Antibody Fv variants against a bacterial sulfur carrier protein

A tyrosine in a loop is the most distinctive residue of this site: both chains of the antibody reach it, and a lysine, a glutamate and an aspartate lie close to it in the sequence. It belongs to the molybdopterin synthase sulfur carrier subunit from a Schekmanbacteria bacterium, a small protein of the pathway that makes the molybdenum cofactor. The binder was an antibody Fv, a VH paired with a VL. Every structure here was modelled, and every effect was judged by comparing the predicted interfaces of two designs; nothing was measured.

Target sequence: MTLKILYFAAIREKLGKKSEEITAREGETVGDLMKRLSEKYEIVAQMEKTLMVAVNKEYRDNSYLLKDGDEVALIPPVSGGQ

Starting design: VH: QVQLVQSGAEVKKPGSSVKVSCKASGGSLSRYMVSWVRQAPGQGLEWMGWILPLLSIKNYAQKFQGRVIITADESSNTAYMELNSLKSEDTAVYYCAKSLDELSPDGSISTYIVLDIWGQGTMVTVSS VL: DIVLTQTPLSLPVSLGDQASISCRSSQSLLDSDGDNLLHWYLQKPGQSPKLLIYKASNRFSGVPDRFSGSGSGTDFTLKISRVEAEDLGVYFCSQGYSFRSITFGAGTKLELK

Structure prediction before any mutation:
């Protein structure tokens, strides 16, 4: 399945891109995706505990099951990425 | 200073819907999280959900998932809460409230939610 | 969900008394920055809630210094050094830790003896 990842703020700046298309396996959750992105990008790993993740403009936790065509927004915190 | 003014009291029949408005003045709502909180007569406070208008991102309390729709209209500086399939236990005062911290210009947000400005409340009575 | 337990549920006082209200959280509210993400609201009779204290100990703008908040992790206290008539009403503790949910304590009614 194909996902569109949207990057904001410090993540967008560090990666130099606003978005990315990613191929994902069926049954992948938000938590699984965040683990893969954290392994790929250090900036995501640093913020993993404090990021707001929205799928199709609705907040979702790590257990949410992703679907083909989902738009996943990564929104970092203001105060120090803690 | 932002002020929040809500629509007037409503009397509804079971099975109908209600839509409450929350209009801001003295500042824009677009960069704040706007929450809806209700209070049944003689009871405590119950959070229903929030919206971040600028990004159109929302979250609903599990209890209300599937019955509540929270929206915002940036052009009118107004947030809305719609509750469907009304029951007598939905009789309550409904409040809107905004977060203390706003979304930064670069699109980052505060990791916590504190409600500093509240609307005056809207009484919704559900009776047959 | 994070459960907040307030004690007492009713607190009868005389004007000028000290008052103390407790809030206990089912989970730690201490974040990675060292902030305790517990907040206090006052709802006066017939009014909407108003913010008093945020992040355990910070007084909101315009709140008198007779109000103070303390605590860390799971145990929090709101104190009023000298109760005045305008302090009567229901006090709620609240948490908004992360974006998942906002929860409230059941409330403590501060009322005259």
């Amino acid at each position: 399945m194909t996902l569109k990842i949207l990057y904001f703020a410090a993540i967008r700046e560090k990666l130099g891109k606003k978005s990315e298309e990613i191929t994902a396996r069926e049954g992948e959750t938000v938590g699984d995706l965040m683990k893969r992105l954290s392994e790929k990008y250090e900036i995501v790993a640093q913020m993993e505990k404090t990021l707001m993740v929205a799928v199709n403009k609705e907040y979702r936790d790590n257990s949410y099951l992703l679907k083909d065509g989902d738009e996943v927004a990564l929104i970092p915190p203001v105060s120090g990425g803690q | 200073q932002v002020q929040l003014v809500q629509s007037g009291a409503e009397v509804k029949k079971p099975g109908s819907s209600v839509k409450v408005s929350c209009k801001a003045s003295g500042g824009s709502l677009s960069r704040y999280m706007v929450s809806w909180v209700r209070q049944a007569p003689g009871q405590g406070l119950e959070w229903m959900g929030w919206i971040l208008p600028l990004l159109s991102i929302k979250n609903y309390a599990q209890k209300f998932q599937g019955r509540v729709i929270i929206t915002a209209d940036e052009s009118s500086n107004t947030a809305y809460m719609e509750l469907n399939s009304l029951k007598s236990e939905d009789t309550a005062v409904y409040y809107c409230a905004k977060s203390l911290d706003e979304l930064s210009p670069d699109g980052s947000i505060s990791t916590y939610i504190v409600l500093d400005i509240w609307g005056q409340g809207t009484m919704v009575t559900v009776s047959s | 969900d994070i459960v907040l337990t307030q004690t007492p549920l009713s607190l009868p006082v005389s004007l000028g008394d000290q008052a103390s209200i407790s809030c206990r959280s089912s989970q730690s509210l201490l974040d990675s920055d060292g902030d305790n993400l517990l907040h206090w609201y006052l709802q006066k009779p017939g009014q909407s809630p108003k913010l008093l204290i945020y992040k355990a100990s910070n007084r909101f703008s315009g709140v008198p210094d007779r109000f103070s908040g303390s605590g860390s992790g799971t145990d929090f206290t709101l104190k009023i050094s000298r109760v005045e008539a305008e302090d009567l009403g229901v006090y709620f503790c609240s948490q908004g830790y992360s974006f998942r949910s906002i929860t409230f304590g059941a409330g403590t009614k501060l009322e005259l003896k």

Residues were numbered sequentially along each chain shown, not by an antibody scheme. The tyrosine is target Y59. In the starting model, VH W50 and N59 and VL F99 and R100 all packed against it, and R100 also formed a salt bridge with target D61. Beside it lay a greasy patch, target M52, A54 and I75, covered largely by VH I57 and I109. Backbone hydrogen bonds tied VH K58 to target K57 and Y59, VH D106 to target A9, and VH I109 to target P76 and V78. VH S108 and T111 packed along the target's proline-rich loop, and VH Q65 formed a hydrogen bond to target E58.

The first variant carried three VH replacements, L55R and N59T in CDR-H2 and I109V in CDR-H3. The modelled interface deteriorated badly, so the starting design remained the best design so far. L55 had only grazed target K57 and I75, whereas R55 packed on target F8. T59 kept just a slight touch on target Y59, where N59 had packed. V109 kept all the contacts of I109, but the backbone bond from VH D106 to target A9 disappeared. The shorter T59 side chain may have covered Y59 less well, though the three replacements came together and none can be blamed alone.

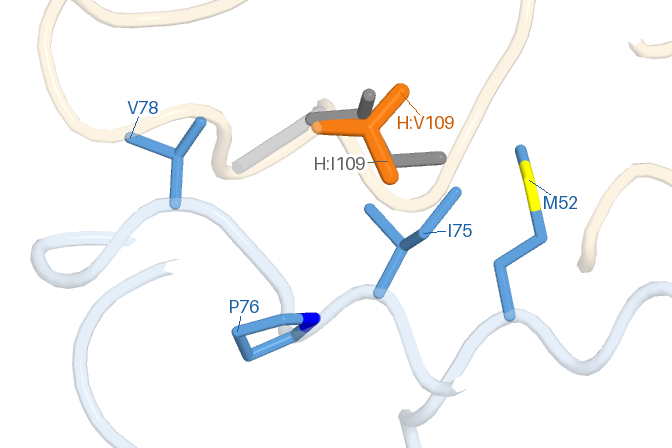
VH I109V beside target M52, I75, P76 and V78, with the old side chain gray, the new one orange and the target residues blue. The close-ups each come from a single predicted structure, whose polar contacts are dashed; the description keeps to bonds found in a majority of the models.

The next variant made one replacement in CDR-H3, VH L103M. It was predicted to be beneficial, and M103 was carried forward. Neither leucine nor methionine had a steady contact with the target, so any effect had to be indirect. Elsewhere in the model, VH L55 now packed on target F8, while VH S108 let go of target P76. Both side chains at 103 are hydrophobic, and the contacts do not show why methionine scored as the better one.

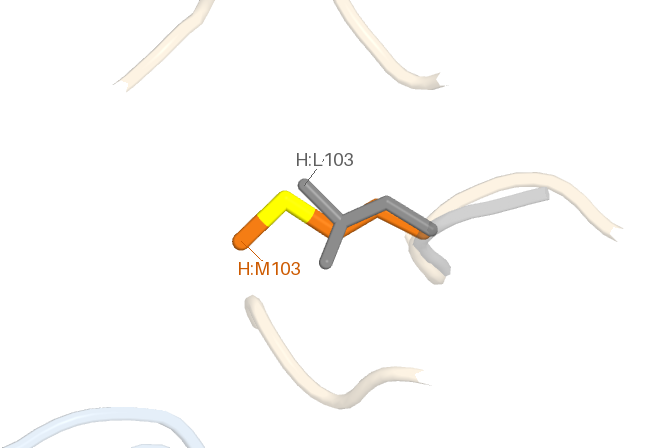
VH L103M, with no target residue close enough to be drawn.

VL F99Y, in CDR-L3, came next and was predicted to be neutral. The best design so far therefore kept F99. The phenylalanine had packed on target M52 and Y59; the tyrosine still packed on M52 but no longer clearly on Y59. Tyrosine keeps the aromatic ring and adds a hydroxyl group, and that close likeness probably explains the small effect.

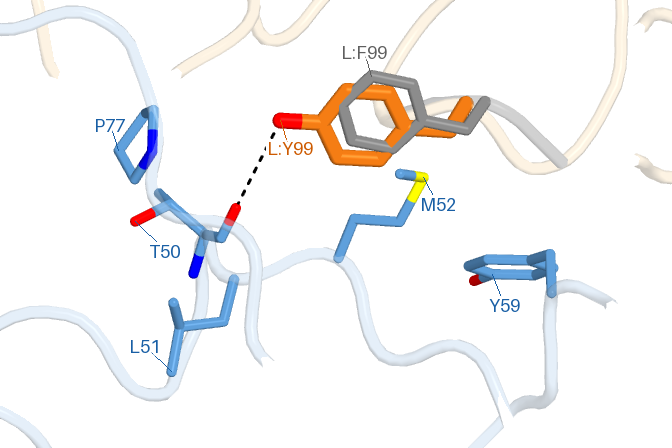
VL F99Y near target T50, M52, Y59 and P77.

VL F60Y, in CDR-L2, made the same chemical swap away from the interface. The model saw no real difference, and F60 stayed. Neither side chain had a steady contact with the target, which fits the flat result.

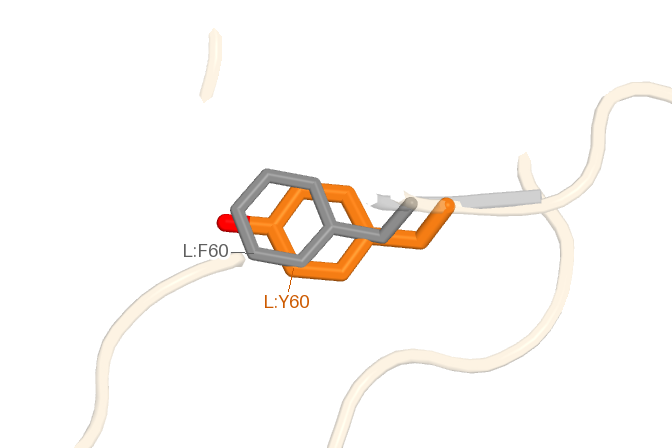
VL F60Y, with no target residue close enough to be drawn.

VH Y112H, near the end of CDR-H3, replaced an aromatic phenol with a smaller, more polar ring. Predicted affinity was essentially unchanged, and Y112 was kept. This position too had no steady contact before or after, so there was little direct binding to lose.

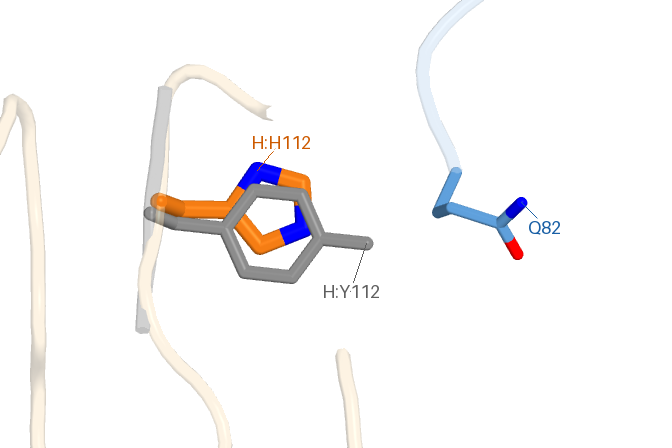
VH Y112H, with target Q82 the nearest residue drawn.

Three VH replacements followed together: S56P in CDR-H2, with D106T and I109M in CDR-H3. This variant was much less likely to bind, by the model, and none of the three was kept. P56 grazed target K57 much as S56 had. T106 held both the packing and the backbone bond to target A9. M109 kept its backbone bonds to target P76 and V78 and its packing on I75, but lost its packing on M52, while VH I57 gained a contact with I75. The lost M52 contact may have contributed, but it looks small beside so large a predicted loss, and the replacements were not separated.

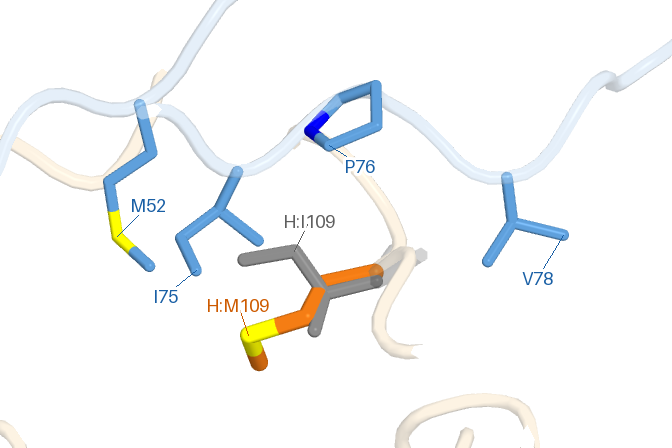
VH I109M beside target M52, I75, P76 and V78.

Another triple variant changed VH I57G and K58L in CDR-H2 and G107R in CDR-H3. The predicted loss was large, and the best design so far stood. I57 had packed on target M52, A54 and K57, K58 had made backbone bonds to K57 and Y59, and G107 had only brushed F8, A9 and I75. For the variant, the model could not settle on a reliable placement against the target, so its new contacts cannot be read. Glycine has no side chain with which to fill the space over M52 and A54, a plausible part of the trouble, but the other two replacements may have mattered as much.

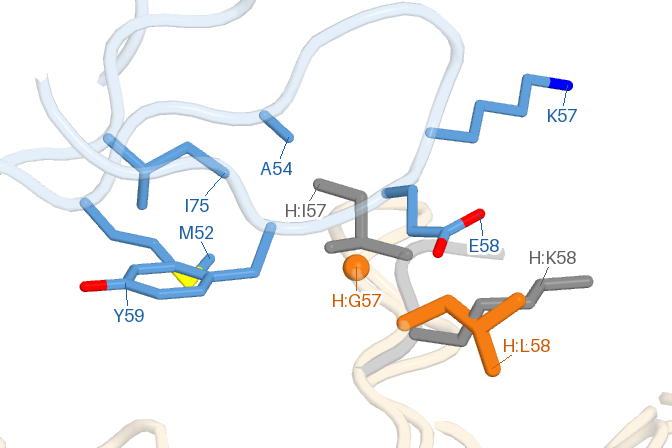
VH I57G and K58L laid onto the earlier design's pose, near target M52, A54, K57, E58, Y59 and I75.

VH L55Q tested CDR-H2 position 55 alone. The modelled interface deteriorated, and L55 was retained. The leucine had packed on target F8; the glutamine left it and only skimmed target K57, although VH I57 picked up a contact with I75. Glutamine is polar, so it was probably a poorer partner for the phenylalanine.

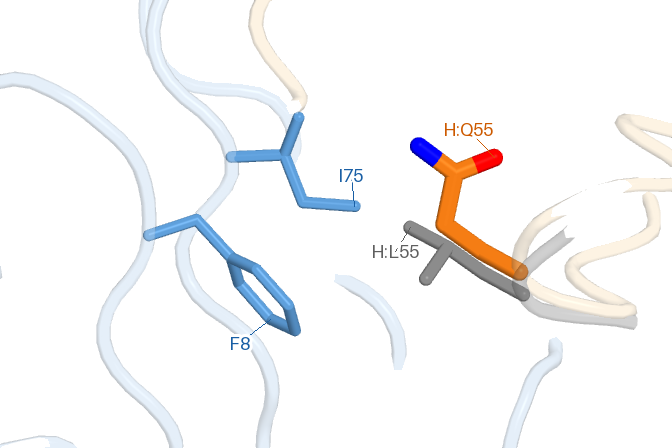
VH L55Q near target F8 and I75.

VH S108M put a long, greasy side chain into CDR-H3 where a small one had been. It was predicted to be deleterious, and S108 stayed. On contacts alone this looked like an improvement: S108 had packed on target V78, while M108 packed on A9, P77 and V78, and VL F99 gained a backbone hydrogen bond to target Y59. However, VH W50 lost its packing on Y59. The bulkier side chain may have disturbed the fit of its surroundings, at a cost greater than its own new contacts repaid.

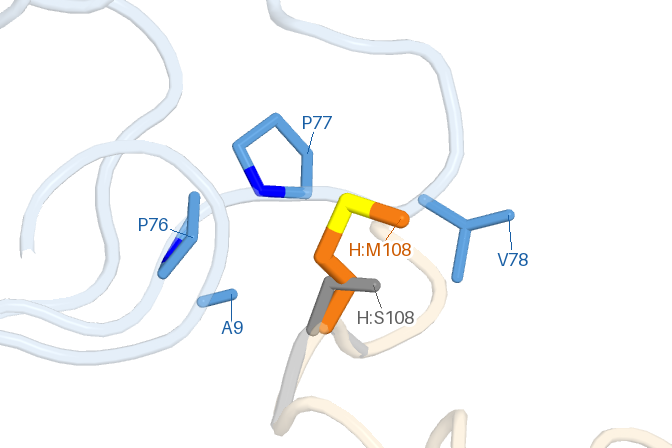
VH S108M beside target A9, P76, P77 and V78.

VH K58Y, in CDR-H2, exchanged a positive charge for an aromatic ring. The prediction was neutral, so K58 remained. Both backbone bonds, to target K57 and Y59, survived. Y58 also packed on K57 and E58 and formed a hydrogen bond to E58, while VH Y60 lost its own packing on E58. The gains and the loss may simply have offset each other.

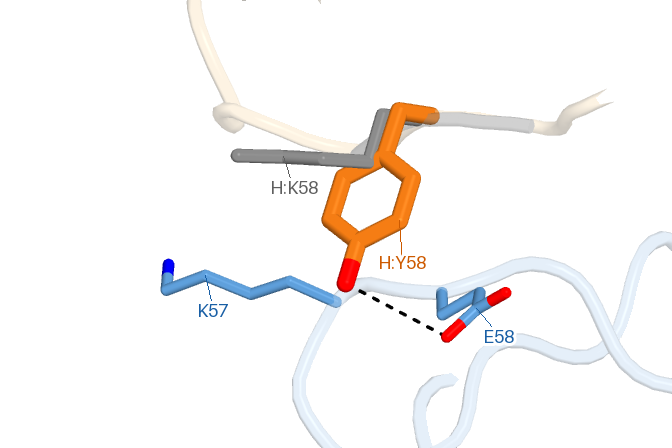
VH K58Y beside target K57 and E58.

The following variant combined VH M33I in CDR-H1, VH Y112D in CDR-H3 and VL K55W in CDR-L2. Predicted affinity was lower, and all three were dropped. M33 had only lightly touched target M52, and I33 did not hold even that. Positions 112 in VH and 55 in VL had no steady contact with either residue. The contacts do not explain the drop, nor do they show which replacement caused it.

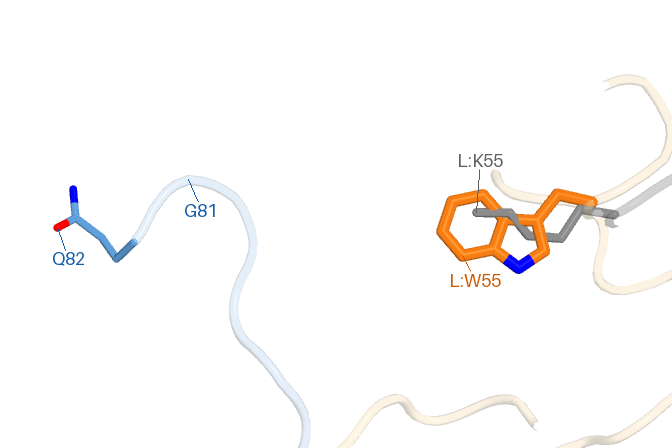
VL K55W, with target G81 and Q82 drawn.

VH S56Q, in CDR-H2, lengthened a small polar side chain without adding charge. The model ranked it about level with the best design so far, which kept S56. Serine and glutamine alike made only a faint contact with target K57, in keeping with the lack of change.

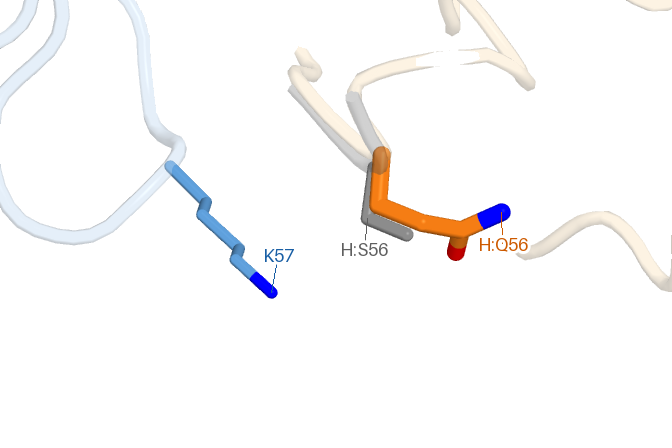
VH S56Q beside target K57.

Next came VH S56D in CDR-H2 with S104T and I109L in CDR-H3. The modelled interface improved, and all three were carried forward. D56 packed on target K57, which S56 had only grazed. T104 touched target V78 as lightly as S104 had. L109 kept the packing on M52 and I75 and the backbone bonds to P76 and V78, and VH M103 now packed on I75. A negative aspartate beside a positive lysine is a sensible pairing and may have helped, but the gain belongs to the set.

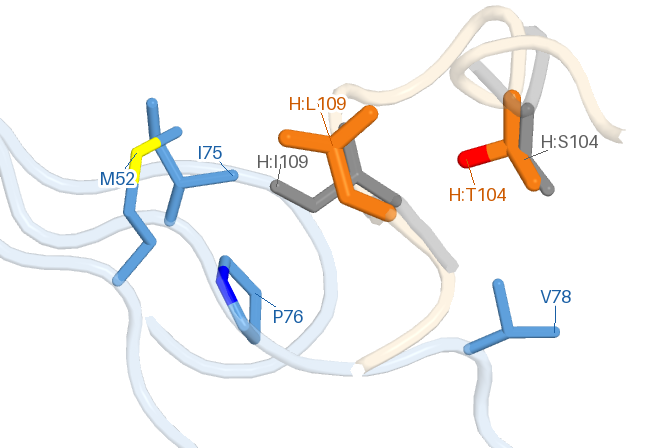
VH I109L and S104T near target M52, I75, P76 and V78.

VH T104V then altered one of those new residues. The predicted loss was large, and T104 was kept. V104 actually packed on target V78, which T104 had only touched, and VH D56 formed a salt bridge with K57. Against that, VH W50 came away from target Y59, and the salt bridge between VL R100 and target D61 was lost. Losing an aromatic contact and a charge pair fits the decline, though why valine had this effect is unclear.

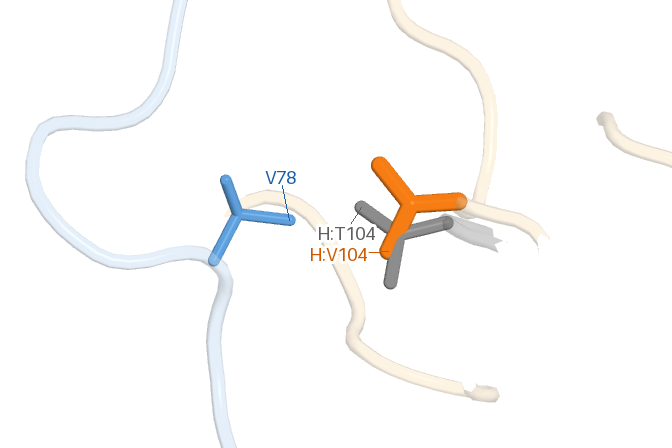
VH T104V beside target V78.

Another combination joined VH G107I in CDR-H3 with VL D31N in CDR-L1 and VL F99Y in CDR-L3. This variant was more likely to bind, by the model, and became the best design so far. G107 had only brushed its neighbours; I107 packed on target F8 and I75. N31, like D31, had no steady contact, and Y99 packed on M52 and Y59 just as F99 had. VH L55 gave up F8 and VH M103 gave up I75. A greasy isoleucine suits F8 and I75 and may account for part of the gain, but it was never tested alone.

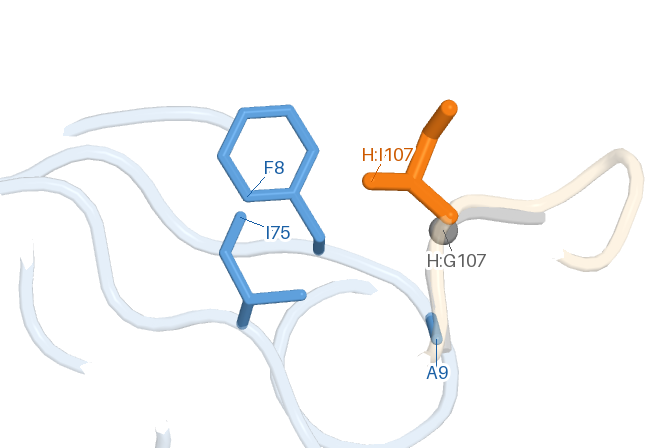
VH G107I beside target F8, A9 and I75.

VH I57E placed a negative charge in the middle of CDR-H2. It was predicted to be strongly deleterious, and I57 stayed. The isoleucine had packed on target M52, A54 and K57; with glutamate, the model again found no dependable placement. A charged side chain is probably unwelcome against M52 and A54, and the nearby positive K57 did not rescue it.

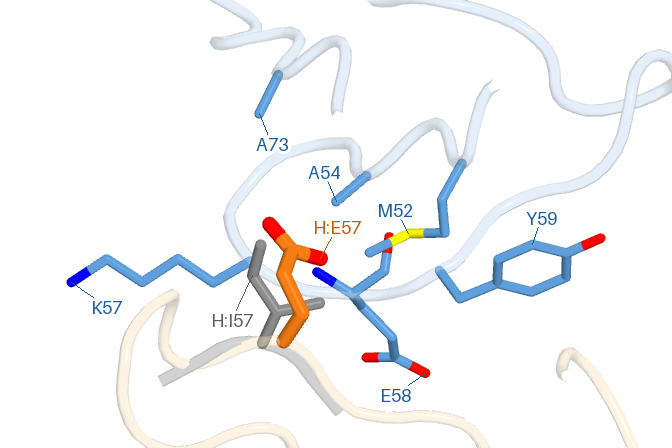
VH I57E laid onto the earlier design's pose, near target M52, A54, K57, E58, Y59 and A73.

That was the last variant. The overall best was the design carrying VH S56D, L103M, S104T, G107I and I109L with VL D31N and F99Y, a large predicted gain over the start.

Final design: VH: QVQLVQSGAEVKKPGSSVKVSCKASGGSLSRYMVSWVRQAPGQGLEWMGWILPLLDIKNYAQKFQGRVIITADESSNTAYMELNSLKSEDTAVYYCAKSLDEMTPDISLSTYIVLDIWGQGTMVTVSS VL: DIVLTQTPLSLPVSLGDQASISCRSSQSLLNSDGDNLLHWYLQKPGQSPKLLIYKASNRFSGVPDRFSGSGSGTDFTLKISRVEAEDLGVYFCSQGYSYRSITFGAGTKLELK

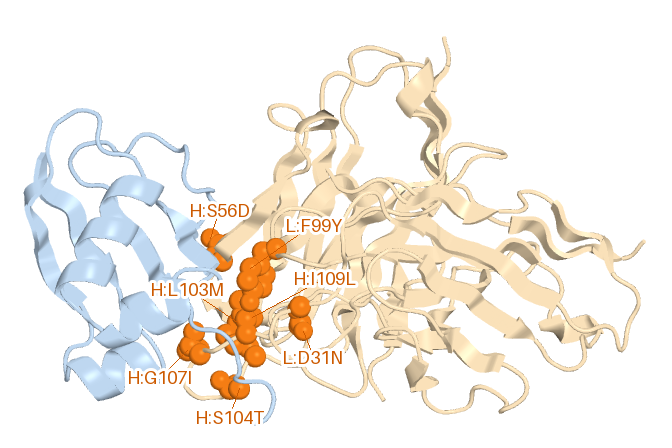
The whole final complex, with the target pale blue, the binder pale orange and the side chains that differ from the start shown as orange spheres.

The predictions favored a binder that covers target M52, A54 and I75 with hydrophobic side chains. VH I57 was the clearest case: glutamate alone was strongly unfavorable, and glycine appeared in another large loss. At VH 109, leucine belonged to a gain, while valine and methionine belonged to losses, always with other replacements, so the preference for leucine is tentative. Isoleucine at VH 107 looked promising beside F8 and I75, and arginine there did not, again only in combinations. Leucine at VH 55 was favored over glutamine, although the final model no longer packed it on F8.

Around target Y59, the models kept VH W50 and N59, an aromatic residue at VL 99 (phenylalanine or tyrosine) and VL R100, which also paired with D61. W50 and R100 were never replaced, so their importance is inferred from contacts alone. Near target K57, aspartate at VH 56 was a reasonable choice, and glutamine was neutral. VH 58 tolerated tyrosine with its backbone bonds intact.

Along target P76 to V78, small or polar side chains were favored: serine over methionine at VH 108, and threonine over valine at VH 104. Both disfavored replacements added contacts of their own while W50 lost Y59. What the predictions advised avoiding, then, was charge over the greasy patch, and extra bulk or grease in CDR-H3 that gains a local contact at the expense of Y59.